The starting design is a 63-residue minibinder set against a MutT/nudix family transporter protein from Legionella.

Target sequence: MSTQSAVIVLHDQETDSIVLTKRSAHLNHHPGEICFPGGRWEAQDSSLWFTALRELKEELAIDSTRVQLIDHLQPEITLNNVIIYPWLASIANIKPYAMNKNEVDEVILLPMQEVKKMDNYCSIFLEKNGRSFESCRYIPGNYFVWGATARIMKQLTQNLF

Starting binder: MNKYLTFKELLEAIIEQMEKNPNVKVGLGDFTLEELEEWYKDDEEKKELIKKLRELYEKIENQ

Structure prediction before any mutation:
């Protein structure tokens, strides 16, 4: 039985960027990870979309009334069997926001024009016990964005909206 | 031209980035550090790289 998580692929219209966060270096799990706002499904969540909105508010203090759902993207399964359900959404302007400093060290805006370029991704091949697994990395900038986050970003190169 | 990295090369790049920026953790994608250690516990080549990652993470935590 795989763990379910939701993330919000949030398009900031003011800057024409997608919104990522860098997780606090002090967190016990995935410190320093660059990822979409989001988290694990919890029993009080009425849907995985509500999971994504709850986590967005917790991490950045962005109220759900500011967010427009556009569509879902394809789920990605991590190499450790977490299923991530990505929700494509928009906001006119992410400002104002307030980082929850216990959870987030940095808000990172990546230009949608660059995110949509297939050439900005490279394949990563992992080998374990004679089996090969494929993931990817987003190349531009001084950020290490790879794994499920980069695989979700790569879907934007293939799906116009 | 298709671009690719082996996972060893990715781990080396992460280590290099953290050595250049010793106050900044670099995330491990699909893995926590503990999961990565378990995933490759019997792979001597990658085990040594992951041990280095652990040391770098702990150095940041102790600052």
């Amino acid at each position: 039985m795989s763990t379910q998580s939701a993330v919000i692929v949030l398009h900031d219209q003011e800057t024409d960027s997608i919104v990522l966060t860098k997780r606090s270096a002090h967190l016990n799990h995935h410190p320093g990870e660059i990822c979409f706002p989001g988290g694990r499904w919890e029993a009080q969540d009425s849907s995985l979309w509500f999971t994504a909105l709850r986590e967005l508010k917790e991490e950045l203090a962005i109220d759900s009334t500011r967010v427009q759902l556009i569509d879902h993207l394809q789920p990605e399964i991590t190499l450790n069997n977490v299923i991530i359900y990505p929700w494509l959404a928009s906001i006119a302007n992410i400002k104002p926001y307030a980082m929850n400093k216990n959870e987030v060290d940095e808000v990172i805006l990546l230009p949608m024009q660059e995110v949509k370029k297939m050439d900005n991704y490279c394949s990563i091949f992992l080998e374990k016990n004679g089996r090969s697994f494929e993931s990817c990395r987003y190349i531009p900038g001084n950020y290490f964005v790879w794994g499920a986050t980069a695989r979700i970003m790569k879907q934007l190169t293939q799906n116009l909206f | 031209m298709n671009k690719y990295l082996t996972f060893k090369e990715l781990l080396e790049a992460i280590i290099e980035q953290m050595e250049k920026n010793p106050n900044v953790k670099v995330g491990l994608g699909d893995f926590t550090l503990e999961e990565l250690e378990e995933w490759y516990k019997d792979d001597e080549e990658k085990k040594e790289l992951i041990k280095k990652l652990r040391e770098l993470y702990e150095k940041i935590e102790n600052q």

The binder's first strand pairs with the target's backbone at S123 and F125. Its first helix lays F7, L10, A13, I14 and Q17 across a hydrophobic patch formed by target I124, L126, F144 and W146. A binder loop follows, hydrogen bonding to target G32 and E33 through its backbone and placing D30 in a salt bridge with target R151. From the second helix, binder E35, W39 and Y40 reach the area around target N80, K128 and E127.

All structures and outcomes here are computed, and none has been checked by experiment. Each trial modifies the current lead, the best design up to that point.

The first trial, F31→L, leaves predicted binding about the same. In the binder's loop, phenylalanine rests against target L79, L126 and W146, with a backbone hydrogen bond to H30. Leucine keeps only the L79 contact, which suggests that the ring's wider reach is dispensable. The starting design remains the current lead.

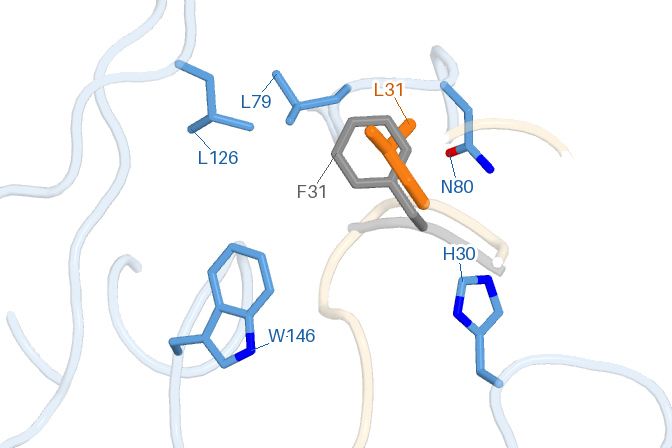
F31→L near target H30, L79, L126 and W146, with the old side chain in gray, the new one in orange and target residues in blue. Here and below, any dashes link polar atoms that lie close in one sampled model; only those that persist from model to model count as bonds in the text.

F7→W is predicted to diminish binding sharply. This phenylalanine in the binder's first helix lies against target L126 and W146, while its backbone bonds to target F125. With tryptophan, the binder has no reliable modelled placement, so there are no new contacts to inspect. The larger ring may simply not fit.

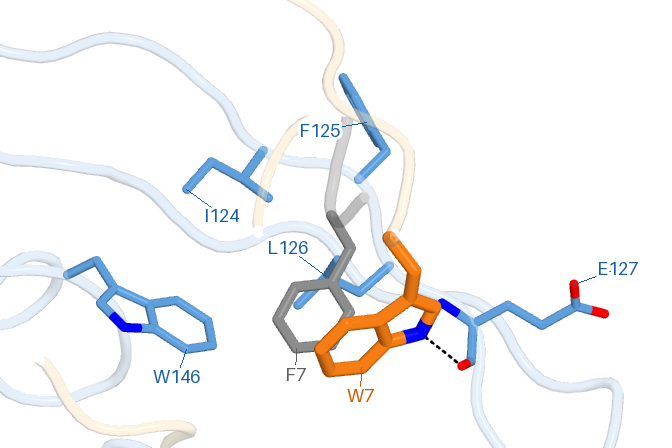
F7→W beside target I124, F125, L126 and W146.

The predicted effect of G27→Q is strongly negative. Glycine in the binder's loop makes a backbone hydrogen bond with target G32, whereas the glutamine variant cannot be positioned with any certainty. Such a close approach between backbones plausibly leaves little room for a side chain.

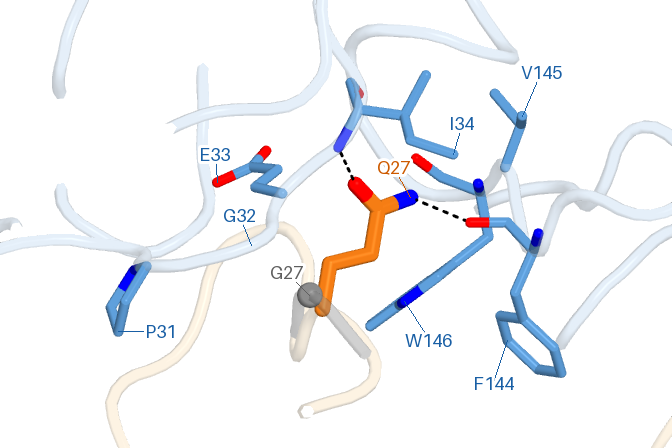
G27→Q among target P31, G32, E33 and W146.

L5→M, in the binder's first strand, is predicted to boost binding. Methionine preserves the backbone pairing with target S123 and F125 but gives up leucine's contact with target C122. A flexible, unbranched side chain may settle more easily here, although the contacts do not explain the gain. M5 is carried forward in the current lead.

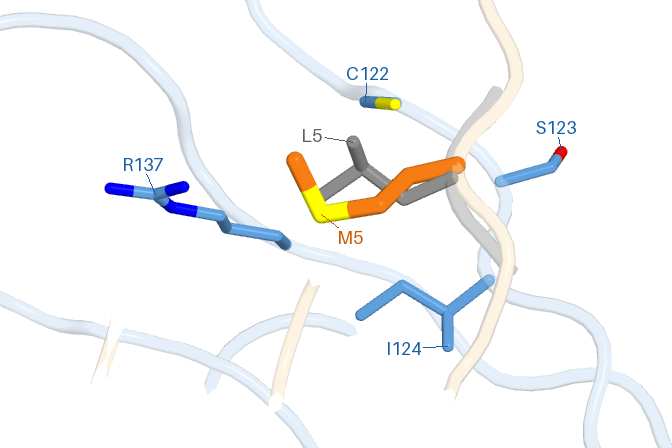
L5→M alongside target C122, S123, I124 and R137.

With F7→I, the predicted effect is negative. Isoleucine still touches target L126 but no longer reaches W146, and binder positions 5 and 7 lose their backbone bonds to target F125. A shorter side chain that branches near the backbone seems to fill this site less well and to disturb the neighboring strand.

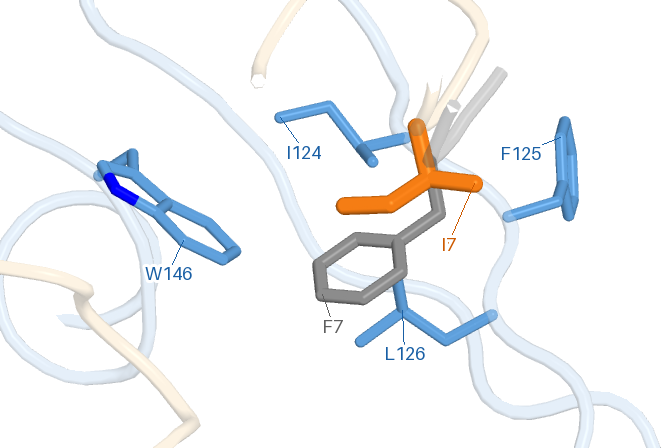
F7→I with target I124, F125, L126 and W146.

G27→A is predicted to diminish binding by a wide margin. In the current lead, glycine only grazes the target. Alanine presses against target E33 and gains a backbone bond to W146, but binder K25 loses its bonds to target K22 and A25, and binder F7 leaves target W146. Together with the glutamine result, this suggests that the loop needs glycine's small size or backbone freedom.

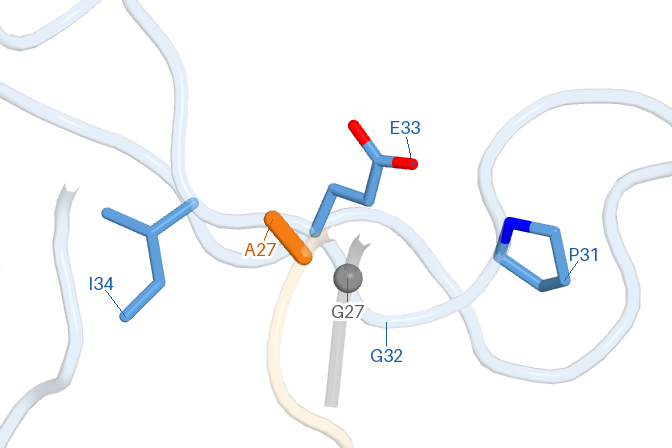
G27→A next to target P31, G32, E33 and I34.

D30→F has a large negative effect on predicted binding. The aspartate in the binder's loop pairs with target R151 and hydrogen bonds to the backbone of target L79 and A148. Phenylalanine trades these for packing against target H30, V82 and I84 and a backbone bond to N80. Extra hydrophobic contact apparently cannot replace the polar network.

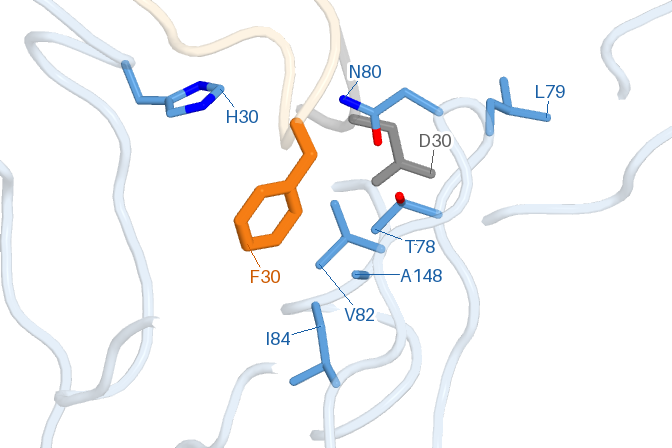
D30→F amid target H30, T78, N80, V82 and I84.

Together, D30→L + Y40→W are predicted to diminish binding greatly. Leucine retains contact with target T78 but none of aspartate's polar interactions. In the second helix, tryptophan loses tyrosine's hydrogen bond to the backbone of target E127, and strand pairing with target F125 also disappears. Either substitution could be responsible, though the first echoes the previous trial.

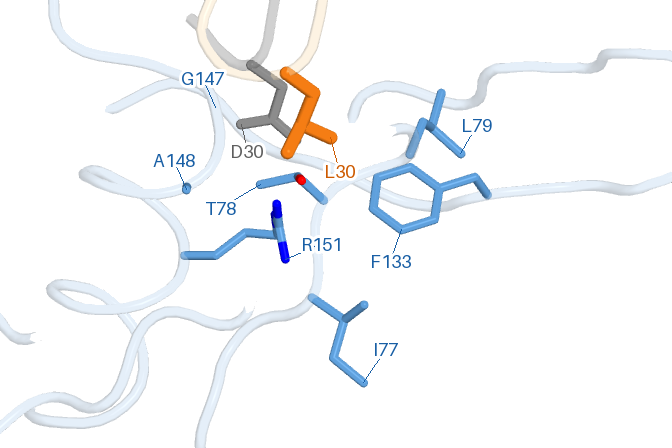
D30→L near target T78, L79, A148 and R151.

For F7→R, the predicted effect is heavily negative. Arginine keeps the contact with target L126 but loses W146 and the backbone bond to F125. Burying a charge in this hydrophobic patch is probably costly, and a new salt bridge between binder E35 and target K128 does not make up the loss.

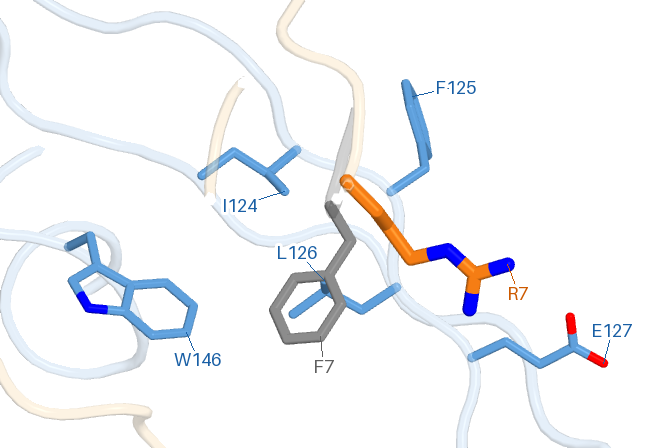
F7→R beside target F125, L126, E127 and W146.

V24→E has a positive predicted effect. Valine in the binder's loop hardly reaches target K22, while the longer, negatively charged glutamate forms a salt bridge with it. That pairing is the likely source of the gain, although nearby hydrogen bonds also shift: binder G27 gains one to target W146, and binder D30 loses one to target A148. The current lead now carries M5 and E24.

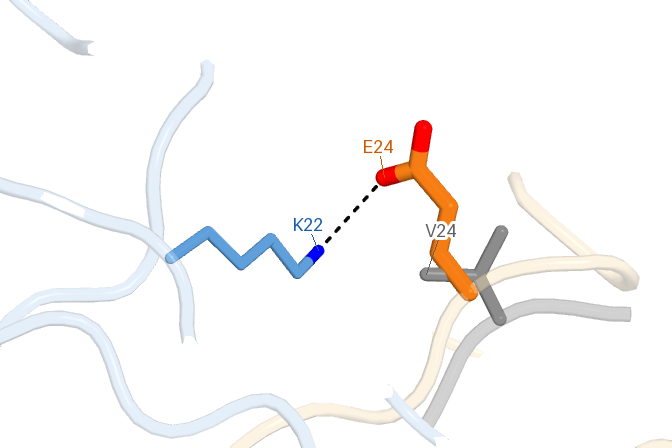
V24→E and target K22.

L10→H + Q17→F makes no clear difference to predicted binding. Both positions lie in the binder's first helix. Histidine contacts target I124, F144 and W146 just as leucine does, while phenylalanine stays on target F144 but lacks glutamine's hydrogen bond to the backbone of target N142. The substitutions could each be neutral or could cancel out, and the pair is not adopted.

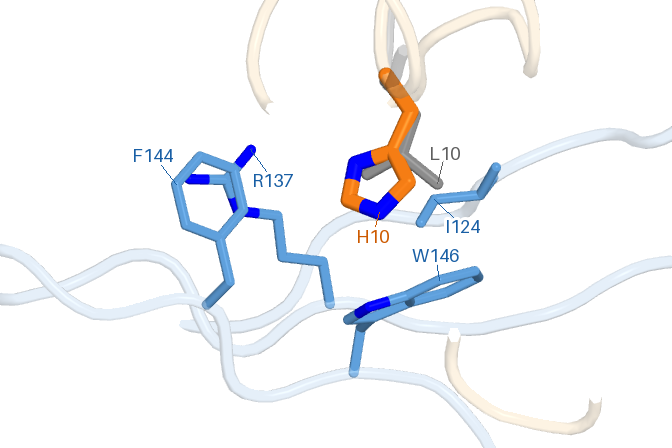
L10→H among target I124, R137, F144 and W146.

Y4→G + D30→Q is predicted to diminish binding. Glycine removes the ring that the binder's strand rests on target S123 and F125. In the loop, glutamine holds on to target T78 and N80 but loses aspartate's packing and hydrogen bond with target L79. Both changes remove interactions, so the cost cannot be assigned to either alone.

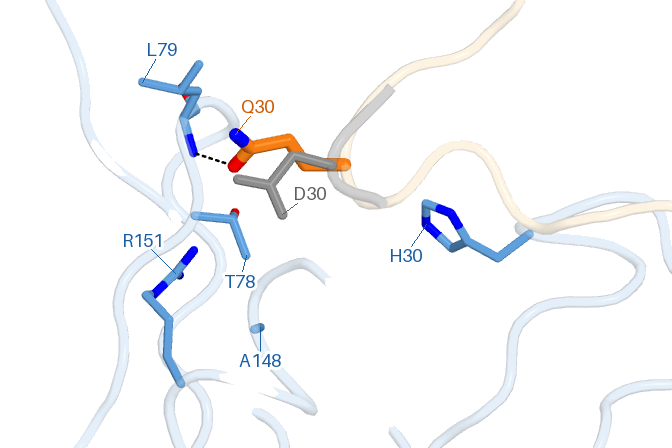
D30→Q with target T78, L79, A148 and R151.

On its own, Q17→F has a negative predicted effect. The ring spreads across target N142, Y143 and F144 but gives up glutamine's hydrogen bond to the N142 backbone, and binder F7 loses touch with target W146. Since the same substitution is neutral when paired with L10→H, the histidine may be compensating for it in that pair.

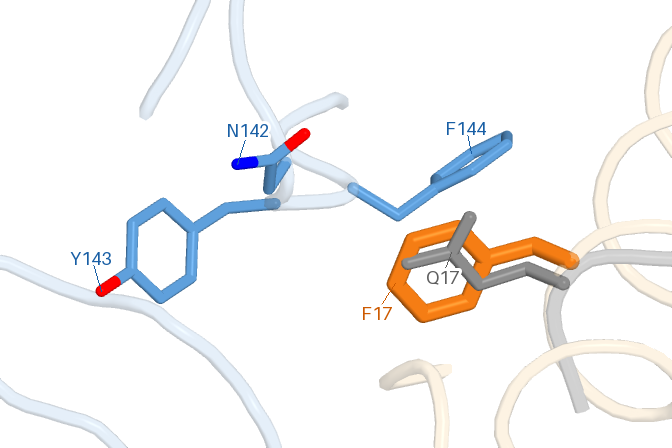
Q17→F against target N142, Y143 and F144.

Predicted binding holds roughly steady with W39→K. Tryptophan in the binder's second helix lies against target L79, K128 and F133, whereas lysine forms a salt bridge with target E127 and bonds to its backbone. Other contacts rearrange, including loss of the bridge from binder E24 to target K22. Gains and losses appear to balance, and the current lead keeps W39.

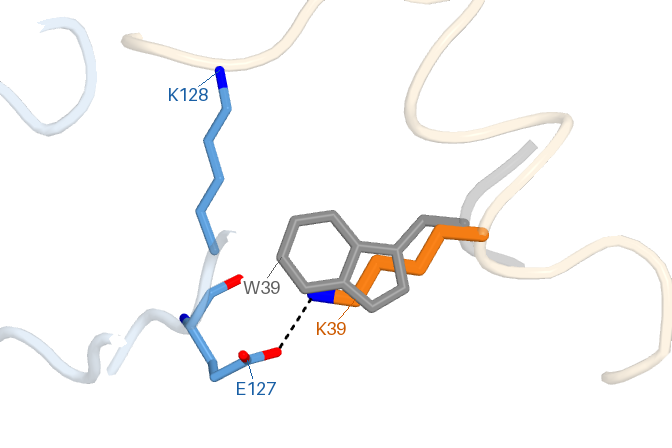
W39→K near target E127 and K128, with the old binder superimposed on the new pose.

E24→W is predicted to diminish binding severely. Tryptophan lies against target K22 and Y143 but cannot reproduce glutamate's salt bridge, and neighboring binder K25 comes away from target A25. Of valine, glutamate and tryptophan, the acid fares best, suggesting that complementing the lysine's charge matters more than covering it.

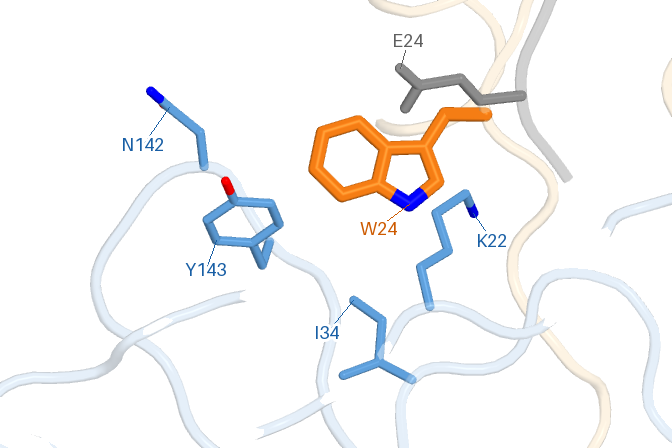
E24→W beside target K22, I34, N142 and Y143.

The combination L10→H + F31→L is predicted to boost binding. Histidine keeps leucine's contacts with target I124, F144 and W146 and adds R137. Binder L31 stays on target L79 and exchanges L126 for N80. Hydrogen bonds also return between binder G27 and target G32, and between binder D30 and target A148. Earlier trials hint that histidine contributes, but neither substitution is tested alone on this background. Both join the current lead.

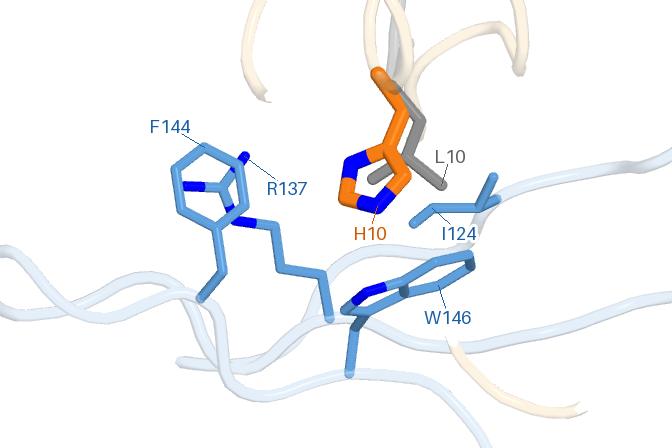
L10→H facing target I124, R137, F144 and W146.

The predicted effect of V26→D is negative. Like valine, aspartate in the binder's loop touches target F144. It also forms a salt bridge with target K22, but binder E24 loses its own. The acids may be competing for the same lysine, and a charge beside an aromatic ring may be unfavorable. Regained backbone pairing with target F125 does not offset the cost.

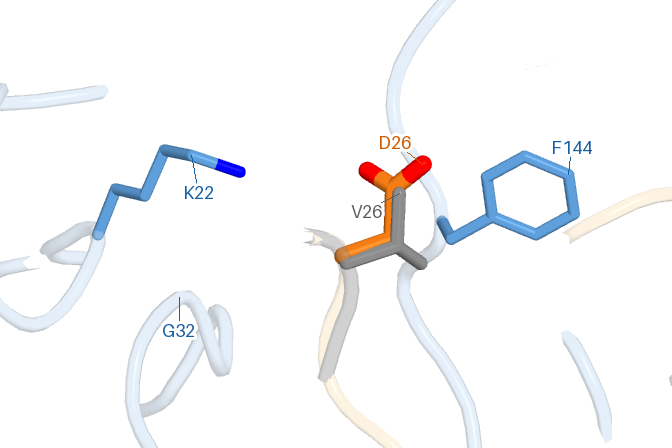
V26→D near target K22, G32 and F144.

F7→L leaves predicted binding essentially unchanged. Leucine keeps phenylalanine's contacts with target I124 and L126 and loses W146, while binder H10 gains a hydrogen bond to target R137. An aromatic ring therefore seems unnecessary here, at least in this background. Leucine may fare better than isoleucine because it branches farther from the backbone, though they are tested on different leads. F7 stays.

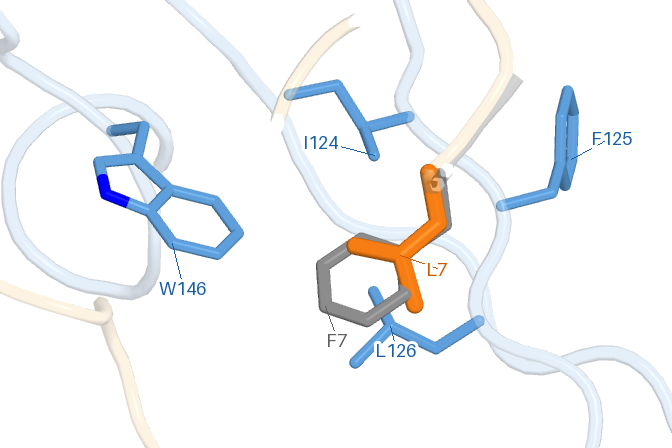
F7→L alongside target I124, F125, L126 and W146.

The best design overall carries L5→M + L10→H + V24→E + F31→L. Its interface is modelled with confidence, and its predicted binding is far better than that of the starting design.

Final binder: MNKYMTFKEHLEAIIEQMEKNPNEKVGLGDLTLEELEEWYKDDEEKKELIKKLRELYEKIENQ

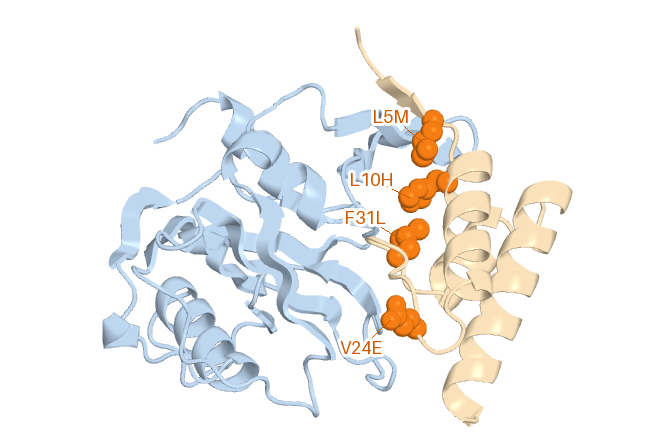
The whole final complex, with the target in pale blue, the binder in pale orange and side chains that differ from the start as orange spheres.

Against this target, the predictions favor a binder that pairs a strand with target S123 and covers the patch of target I124, L126, F144 and W146 with a helix. Methionine is preferred to leucine at binder position 5. Position 7 suits a hydrophobic side chain of the proper shape: phenylalanine or leucine serves, while isoleucine, tryptophan and arginine fare worse. Histidine at position 10 is favored in combination with leucine at 31, and glutamine does better than phenylalanine at 17.

In the binder's loop, the predictions favor glutamate at 24 to meet target K22, valine over a second acid at 26, glycine at 27 for the close approach to target G32 and E33, and aspartate at 30 for target R151 and the nearby backbone. Binder position 39 is more forgiving, accepting either tryptophan's packing or lysine's charge pairing. The main things to avoid are adding a side chain at 27 and trading a well-placed polar group for hydrophobic bulk, which lowers predicted binding even when the new residue touches more of the target.